Client: This site mixes greasy helical surface with exposed tryptophans, polar side chains and glutamates, so a binder has to cover hydrocarbon without stranding polar groups. The target is a DUF7681 family protein from Deinococcus, possibly one domain of it.

Its sequence is: MNDLTPFDPRPLVSEAQGEVLVQTREAYKALHAQLLTLPPSRERAVALTELETSAMWATKAITHSWPAATTQTPEVNHA

The starting 68-residue minibinder is: MSRKDILKLLIKPFLRAFKRIFRYLSRAGSDGSDDDDEEREERARLTARIARTALKIFKLLVRLLASS

Backbone model:
């Protein structure tokens, strides 16, 4: 679902929150790839399935349910 | 559905996946099989990489929950 439109006023995602989103997605992809290097087994298959389920929900949290930017967003500069 | 509800749903499968992976790696090393030194070192390095990546994910999930 492509929800980003330039005409709708929407809460801005802070740079820190955007970094966490990207890092989370990349870390799931990295872990999934690392598991695929293990020898095939029933235990690996279950672990891959559970990881994929967790990644699905993380993606939904990232793309669908971002908190409103009107909350206290952290400062961009190093504190 | 709130962000907190979604985050709760992702943590359980992640923890189960991590537990399964860690138990698998531990059992393979203790199965009584005769392992080469090179193979043992490669397994340890892979285990460390997997653990670091899983820890990174866990820290990111905690930050997402805290920001809710």
């Amino acid at each position: 679902m492509n929800d980003l439109t330039p005409f709708d006023p929407r809460p801005l995602v802070s740079e820190a929150q955007g970094e966490v989103l990207v890092q989370t997605r990349e870390a799931y992809k990295a872990l999934h790839a690392q598991l695929l290097t293990l020898p095939p087994s029933r235990e690996r298959a279950v672990a891959l399935t559970e990881l994929e389920t967790s990644a699905m929900w993380a993606t939904k949290a990232i793309t669908h349910s971002w908190p409103a930017a009107t909350t206290q967003t952290p400062e961009v500069n190093h504190a | 559905m709130s962000r907190k509800d979604i985050l709760k749903l992702l943590i359980k499968p992640f923890l189960r996946a991590f537990k399964r992976i860690f138990r698998y790696l531990s059992r393979a090393g203790s199965d009584g099989s005769d392992d080469d030194d090179e193979e043992r070192e490669e397994r340890a390095r892979l285990t460390a990489r997997i653990a670091r990546t899983a820890l990174k994910i866990f820290k990111l999930l905690v930050r997402l929950l805290a920001s809710s």

Consultant: Structures and binding outcomes alike are computer predictions here, not measurements. The binder's first helix runs along target Trp57, Ser54, Glu50 and Glu43, while its second covers the stretch from target Val20 to Leu38. Each mutant is made from the best design so far, the incumbent, and compared with it.

Client: Does glutamine in place of binder Arg16 leave binding better or worse?

Consultant: Worse, by prediction. Arg16, on the first helix, lies against target Glu50 and forms a salt bridge with it. Glutamine has no well-defined position, and losing the charge pair is the likely cost.

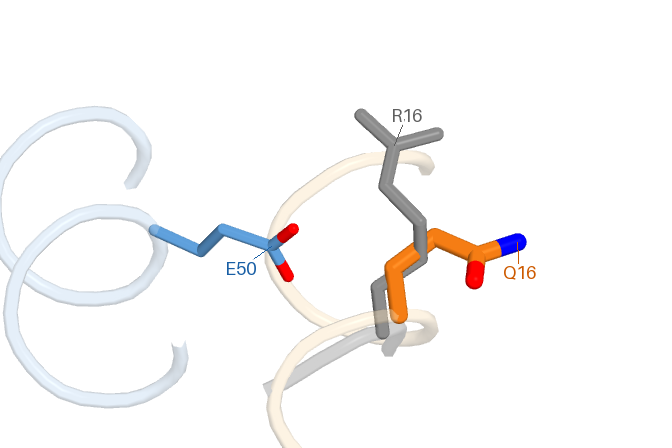
Glutamine in place of Arg16 near target Glu50, with the old side chain gray, the new one orange and target residues blue. These views use one predicted model apiece and draw its polar contacts as dashes; the description keeps to bonds found in a majority of the models.

Client: Does the mutant with asparagine in place of binder Arg3 retain less affinity?

Consultant: No, predicted affinity is about the same, so the incumbent stays. Arg3, early in the first helix, rests on target Ser65 and Pro67, whereas asparagine cannot be placed reliably. Those contacts seem dispensable in this design.

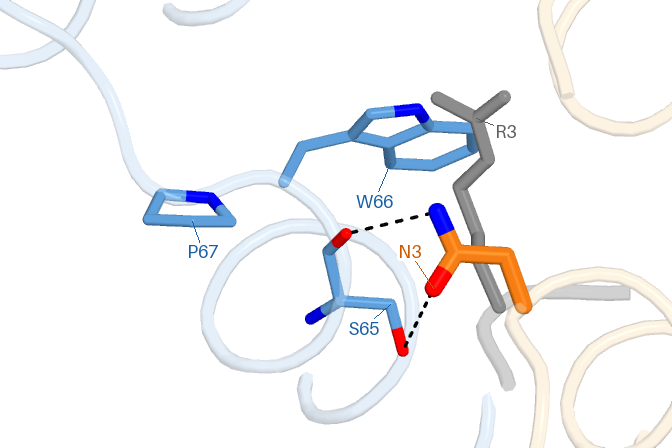
Asparagine in place of Arg3, with target Ser65, Trp66 and Pro67.

Client: Weaker or stronger: the binder with glutamine in place of Leu46?

Consultant: Stronger in the model, and it becomes the incumbent. Leucine at this second-helix position touches target Leu38. Glutamine keeps that contact and adds a hydrogen bond to target Thr37, while binder Ile50 gains target Leu35. A hydrocarbon stem with an amide tip plausibly suits a spot where greasy and polar groups adjoin.

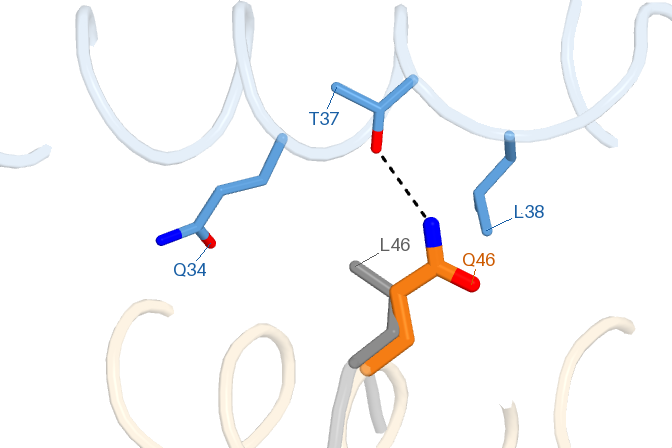
Glutamine in place of Leu46, with target Gln34, Thr37 and Leu38.

Client: Tell me whether the binder gains or loses affinity with alanine in place of Arg20.

Consultant: Neither; computed affinity is essentially unchanged, and arginine stays. From the first helix, Arg20 leans on target Val46 and Ala47, while alanine only grazes them and Glu43. Binder Tyr24 picks up target Ser41, which may compensate.

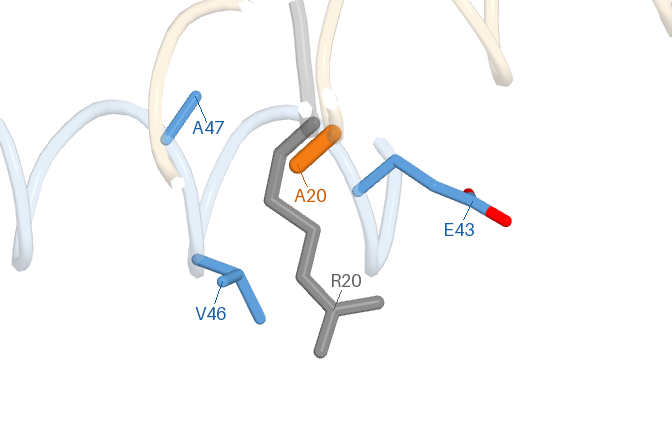
Alanine in place of Arg20, with target Glu43, Val46 and Ala47.

Client: Describe the change in predicted affinity with arginine in place of binder Ile6.

Consultant: Predicted affinity rises, and Arg6 is carried forward with Gln46. The first-helix isoleucine contacts target Trp57, Lys60, Ala61 and His64; arginine lies against Trp66 instead. Binder Leu9, Leu10 and Leu64 gain target Trp66, Ala61 and Ile62 respectively, although binder Phe14 loses target Tyr28 and binder Ile50 loses target Leu35. Arginine's flat, charged end often pairs well with aromatic rings, which may explain the benefit.

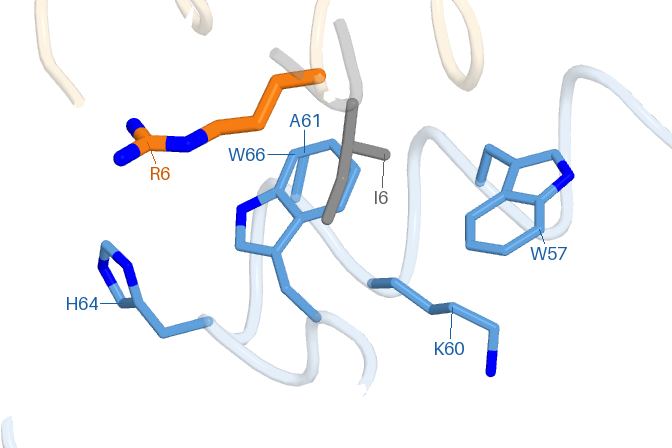
Arginine in place of Ile6, with target Trp57, Lys60, Ala61, His64 and Trp66.

Client: Would you keep or drop a binder with serine in place of Pro13 and proline in place of Phe14?

Consultant: Drop it; modelled binding suffers. Pro13 sits against target Thr53 and Ser54, while serine bonds to the Ser54 backbone and touches Trp57. Position 14 contacts Ser54 either way. Further along, binder Ala17 loses target Leu51 and binder Tyr24 loses its hydrogen bond to the target Pro39 backbone, though binder Arg20 gains a salt bridge to target Glu50. Moving the proline may bend the first helix differently, but neither mutation is isolated.

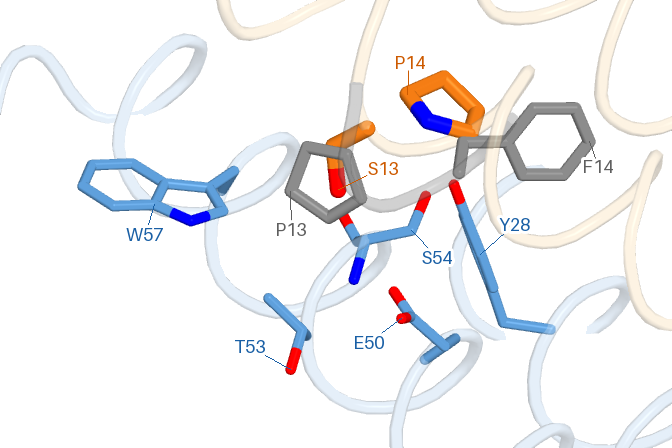
Serine in place of Pro13 and proline in place of Phe14, with target Tyr28, Glu50, Thr53, Ser54 and Trp57.

Client: Is binding better or worse with histidine in place of binder Pro13 and threonine in place of Ile50?

Consultant: Better, as predicted, and both join the incumbent. Histidine keeps target Ser54, gives up target Thr53, and both touches and hydrogen-bonds to Trp57. On the second helix, threonine keeps target Gln34 and trades Leu31 and Leu38 for Leu35. Binder Phe14 regains target Tyr28, amid other small gains and losses. The new bond, a more regular helix or a polar neighbour for Gln34 could each help, so the credit cannot be assigned.

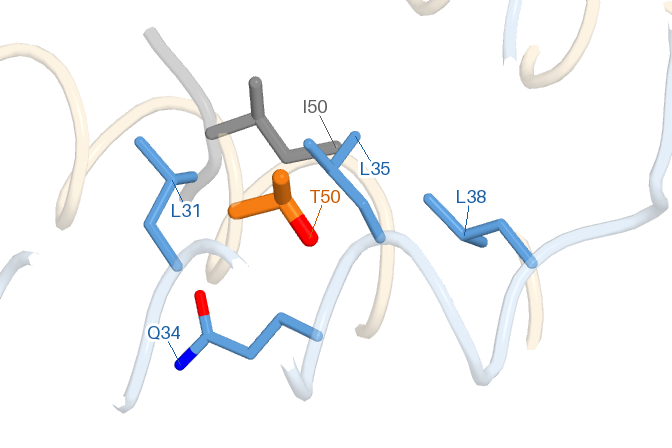
Threonine in place of Ile50, with target Leu31, Gln34, Leu35 and Leu38.

Client: Does the mutant with serine in place of binder Leu10 retain less affinity?

Consultant: No, it is expected to retain about the same, and leucine stays. Both side chains reach target Trp57 and Ala58 from the first helix, and serine adds hydrogen bonds to target Tyr28 and Ser54. However, binder His13 loses Trp57 and binder Phe14 loses Tyr28, so the changes may cancel.

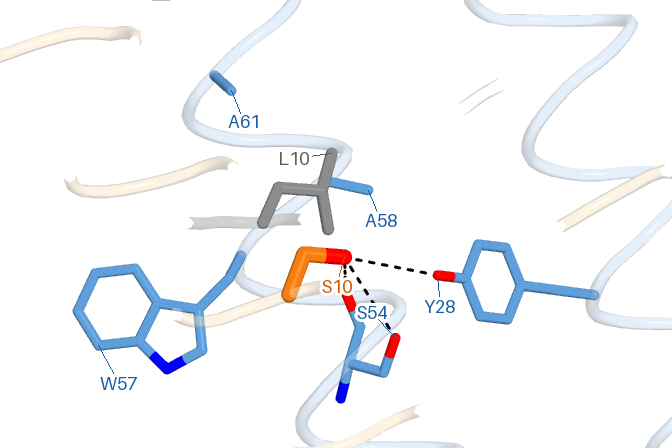
Serine in place of Leu10, with target Tyr28, Ser54, Trp57 and Ala58.

Client: Weaker or stronger: the binder with alanine in place of both Arg20 and Thr53?

Consultant: Much weaker, by prediction. Ala20 still meets target Val46 and Ala47. Binder Thr53, on the second helix, fits against target Ala27, Ala30 and Leu31 and hydrogen-bonds to Gln34; alanine keeps only Leu31. Binder His13 also loses target Trp57. The missing threonine contacts look costly, but either mutation could be responsible.

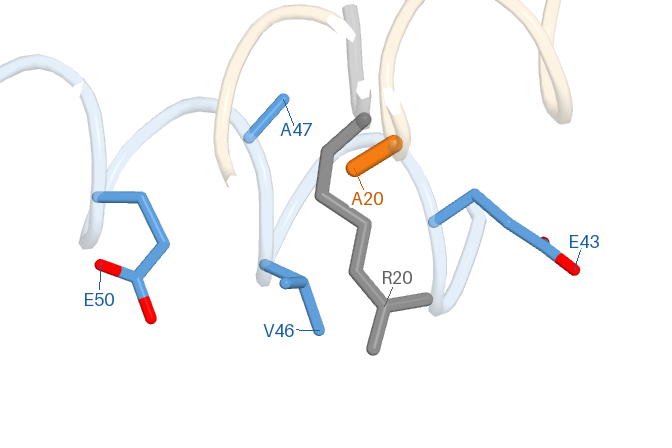
Alanine in place of Arg20, with target Glu43, Val46, Ala47 and Glu50.

Client: Does the binder gain or lose affinity with alanine in place of both Thr53 and Ser68?

Consultant: It loses predicted affinity. Ala53 again holds only target Leu31, and binder Arg49 parts from target Gln34. At the binder's tail, Ser68 has no steady partner and alanine merely brushes target Gln17. That points toward position 53, without proving it.

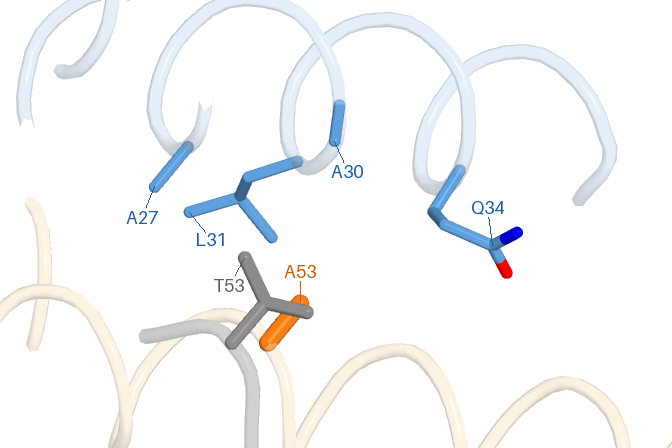
Alanine in place of binder Thr53, with target Ala27, Ala30, Leu31 and Gln34.

Client: How does predicted affinity change with isoleucine in place of binder Tyr24 and alanine in place of Ser67?

Consultant: Predicted affinity falls sharply. Tyr24, on the first helix, spans target Leu35, Leu38, Glu43 and Arg44 and bonds to the Pro39 backbone. Isoleucine, shorter and without a hydroxyl, keeps only Glu43 and Arg44, and binder Thr50 loses target Gln34 and Leu35. Position 67 skims target Gln17 either way, so tyrosine is the likelier loss, though the mutations come together.

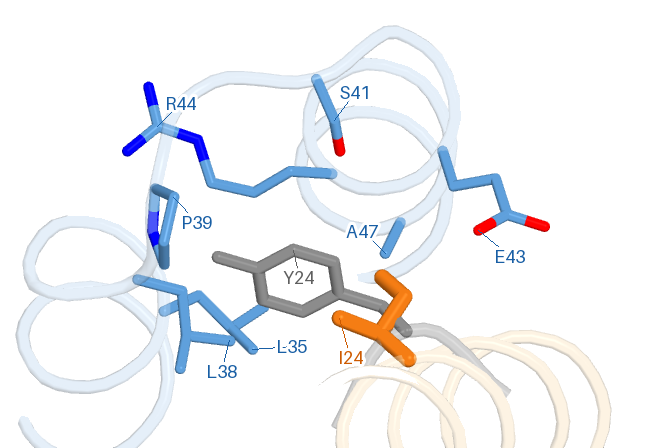
Isoleucine in place of Tyr24, with target Leu35, Leu38, Pro39, Glu43 and Arg44.

Client: Would you keep or drop tryptophan in place of binder Arg3 together with alanine in place of Leu10?

Consultant: Drop it; computed binding suffers. Arg3 only grazes target Gln17 and His64 in the incumbent, and tryptophan settles on Ser65. Ala10 keeps target Trp57 and Ala58 and bonds through its backbone to Ser54, but binder His13 and Phe14 lose their aromatic partners. Similar losses are tolerated with Ser10, so the contacts don't settle the cause.

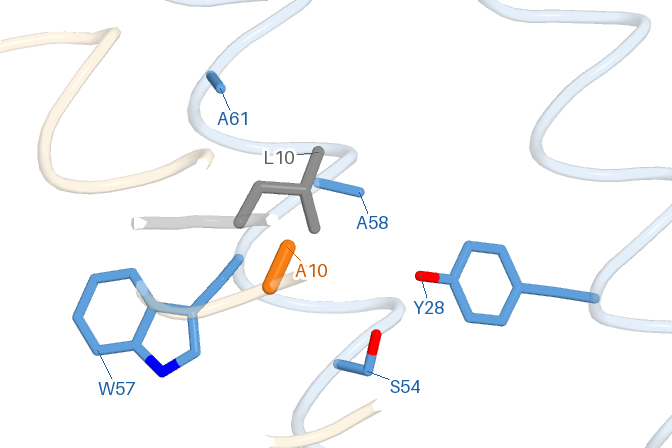
Alanine in place of Leu10, with target Tyr28, Ser54, Trp57 and Ala58.

Client: Tell me whether tyrosine in place of binder Met1, with aspartate in place of Arg16, leaves binding better or worse.

Consultant: Far worse in the model. Met1, at the binder's tip, rests on target Trp66, and Arg16 now just reaches target Glu50. Neither replacement has a clear position. Aspartate may repel Glu50, and the methionine contact may be missed too.

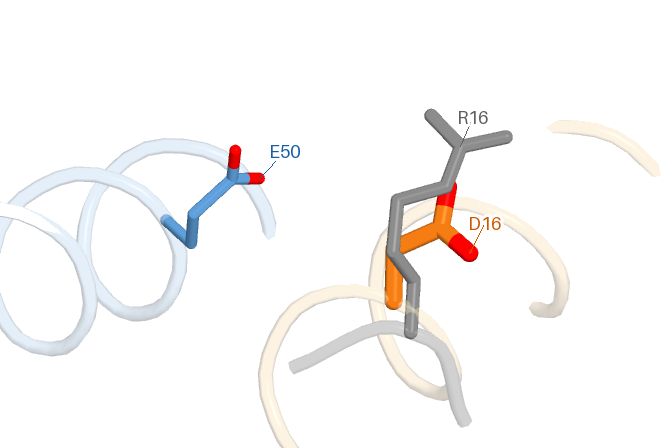
Aspartate in place of Arg16, with target Glu50.

Client: Does the mutant with alanine in place of binder Arg3 retain less affinity?

Consultant: Yes, it is predicted to retain far less. Arg3 makes only glancing contact with target Gln17 and His64, and alanine's placement is uncertain. The contacts don't explain so large a drop, especially as asparagine is tolerated here in the starting design.

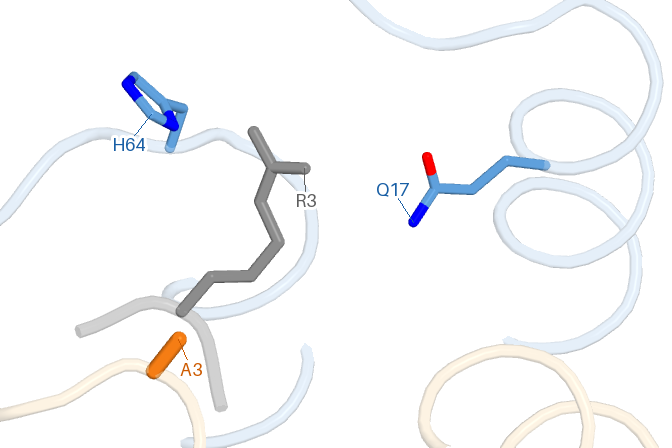
Alanine in place of Arg3, laid onto the incumbent's pose, with target Gln17 and His64.

Client: Weaker or stronger: the binder with phenylalanine in place of Arg20 and alanine in place of Thr53?

Consultant: Much weaker, as modelled. Phenylalanine keeps target Ala47 but loses Val46, while Ala53 keeps target Ala30 and Leu31 but loses Ala27 and the Gln34 bond. Binder His13 and Tyr24 also let go of target Trp57 and Leu35 respectively. Both helices seem to fit less well, and the blame cannot be divided.

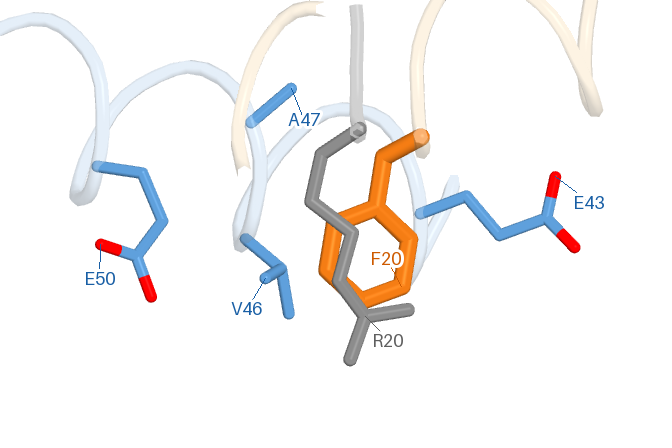
Phenylalanine in place of Arg20, with target Glu43, Val46, Ala47 and Glu50.

Client: Does this incumbent gain or lose affinity with only alanine in place of Arg20?

Consultant: It loses a great deal of predicted affinity. Alanine still touches target Val46 and Ala47, yet binder His13 loses its bond to target Trp57, binder Tyr24 leaves target Leu35 and binder Thr50 leaves target Gln34, despite some gains elsewhere. The same mutation is neutral before Arg6, His13 and Thr50 arrive, so arginine may help support this particular fit. It could also account for the large drop when Ala20 and Ala53 are paired.

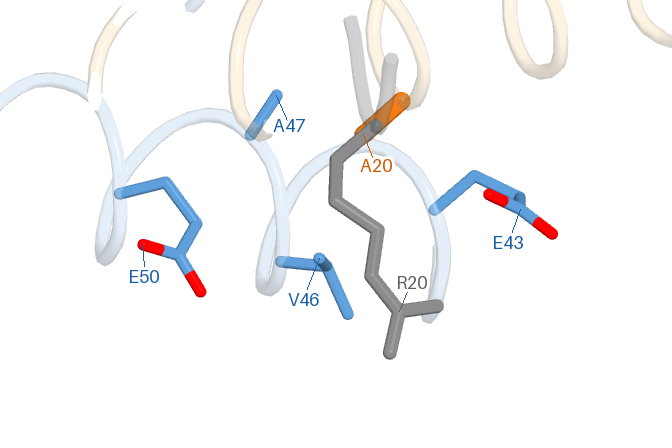
Alanine in place of Arg20, beside target Glu43, Val46, Ala47 and Glu50.

Client: Which design is best overall?

Consultant: The one carrying Arg6, His13, Gln46 and Thr50. It is predicted to bind far better than the start, with a confidently modelled interface.

Its sequence is: MSRKDRLKLLIKHFLRAFKRIFRYLSRAGSDGSDDDDEEREERARQTARTARTALKIFKLLVRLLASS

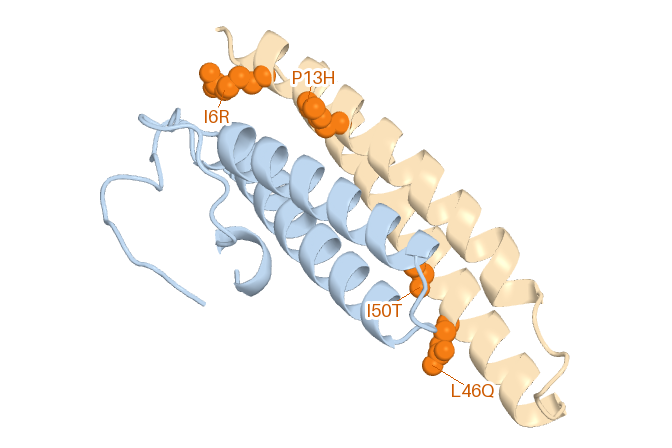
The whole final complex, with the target pale blue, the binder pale orange and side chains that differ from the start as orange spheres.

Client: What does this target want from a binder?

Consultant: The predictions favor a hydrophobic core: binder Leu9 and Leu10 on target Trp57, binder Phe14, Ile21 and Ile57 across target Tyr28, Leu31 and Leu35, and binder Leu60 and Leu64 around target Val20. Most of that rests on modelled contacts rather than mutations.

Around the core, they favor side chains that combine packing with polarity. Single mutations support binder Arg6 against target Trp66, binder Arg20 over target Val46 and Ala47, and binder Gln46 by target Leu38, although its Thr37 bond is absent from the final model. Paired mutations suggest keeping binder His13, Tyr24 and Thr53, which hydrogen-bond to target Trp57, the Pro39 backbone and Gln34 respectively, along with binder Thr50.

In this binder, the predictions argue against alanine at 3 or 20 and, from paired mutations only, against proline at 14, aspartate at 16, isoleucine at 24 and alanine at 53. They also favor rechecking a tolerated mutation whenever the rest of the interface changes.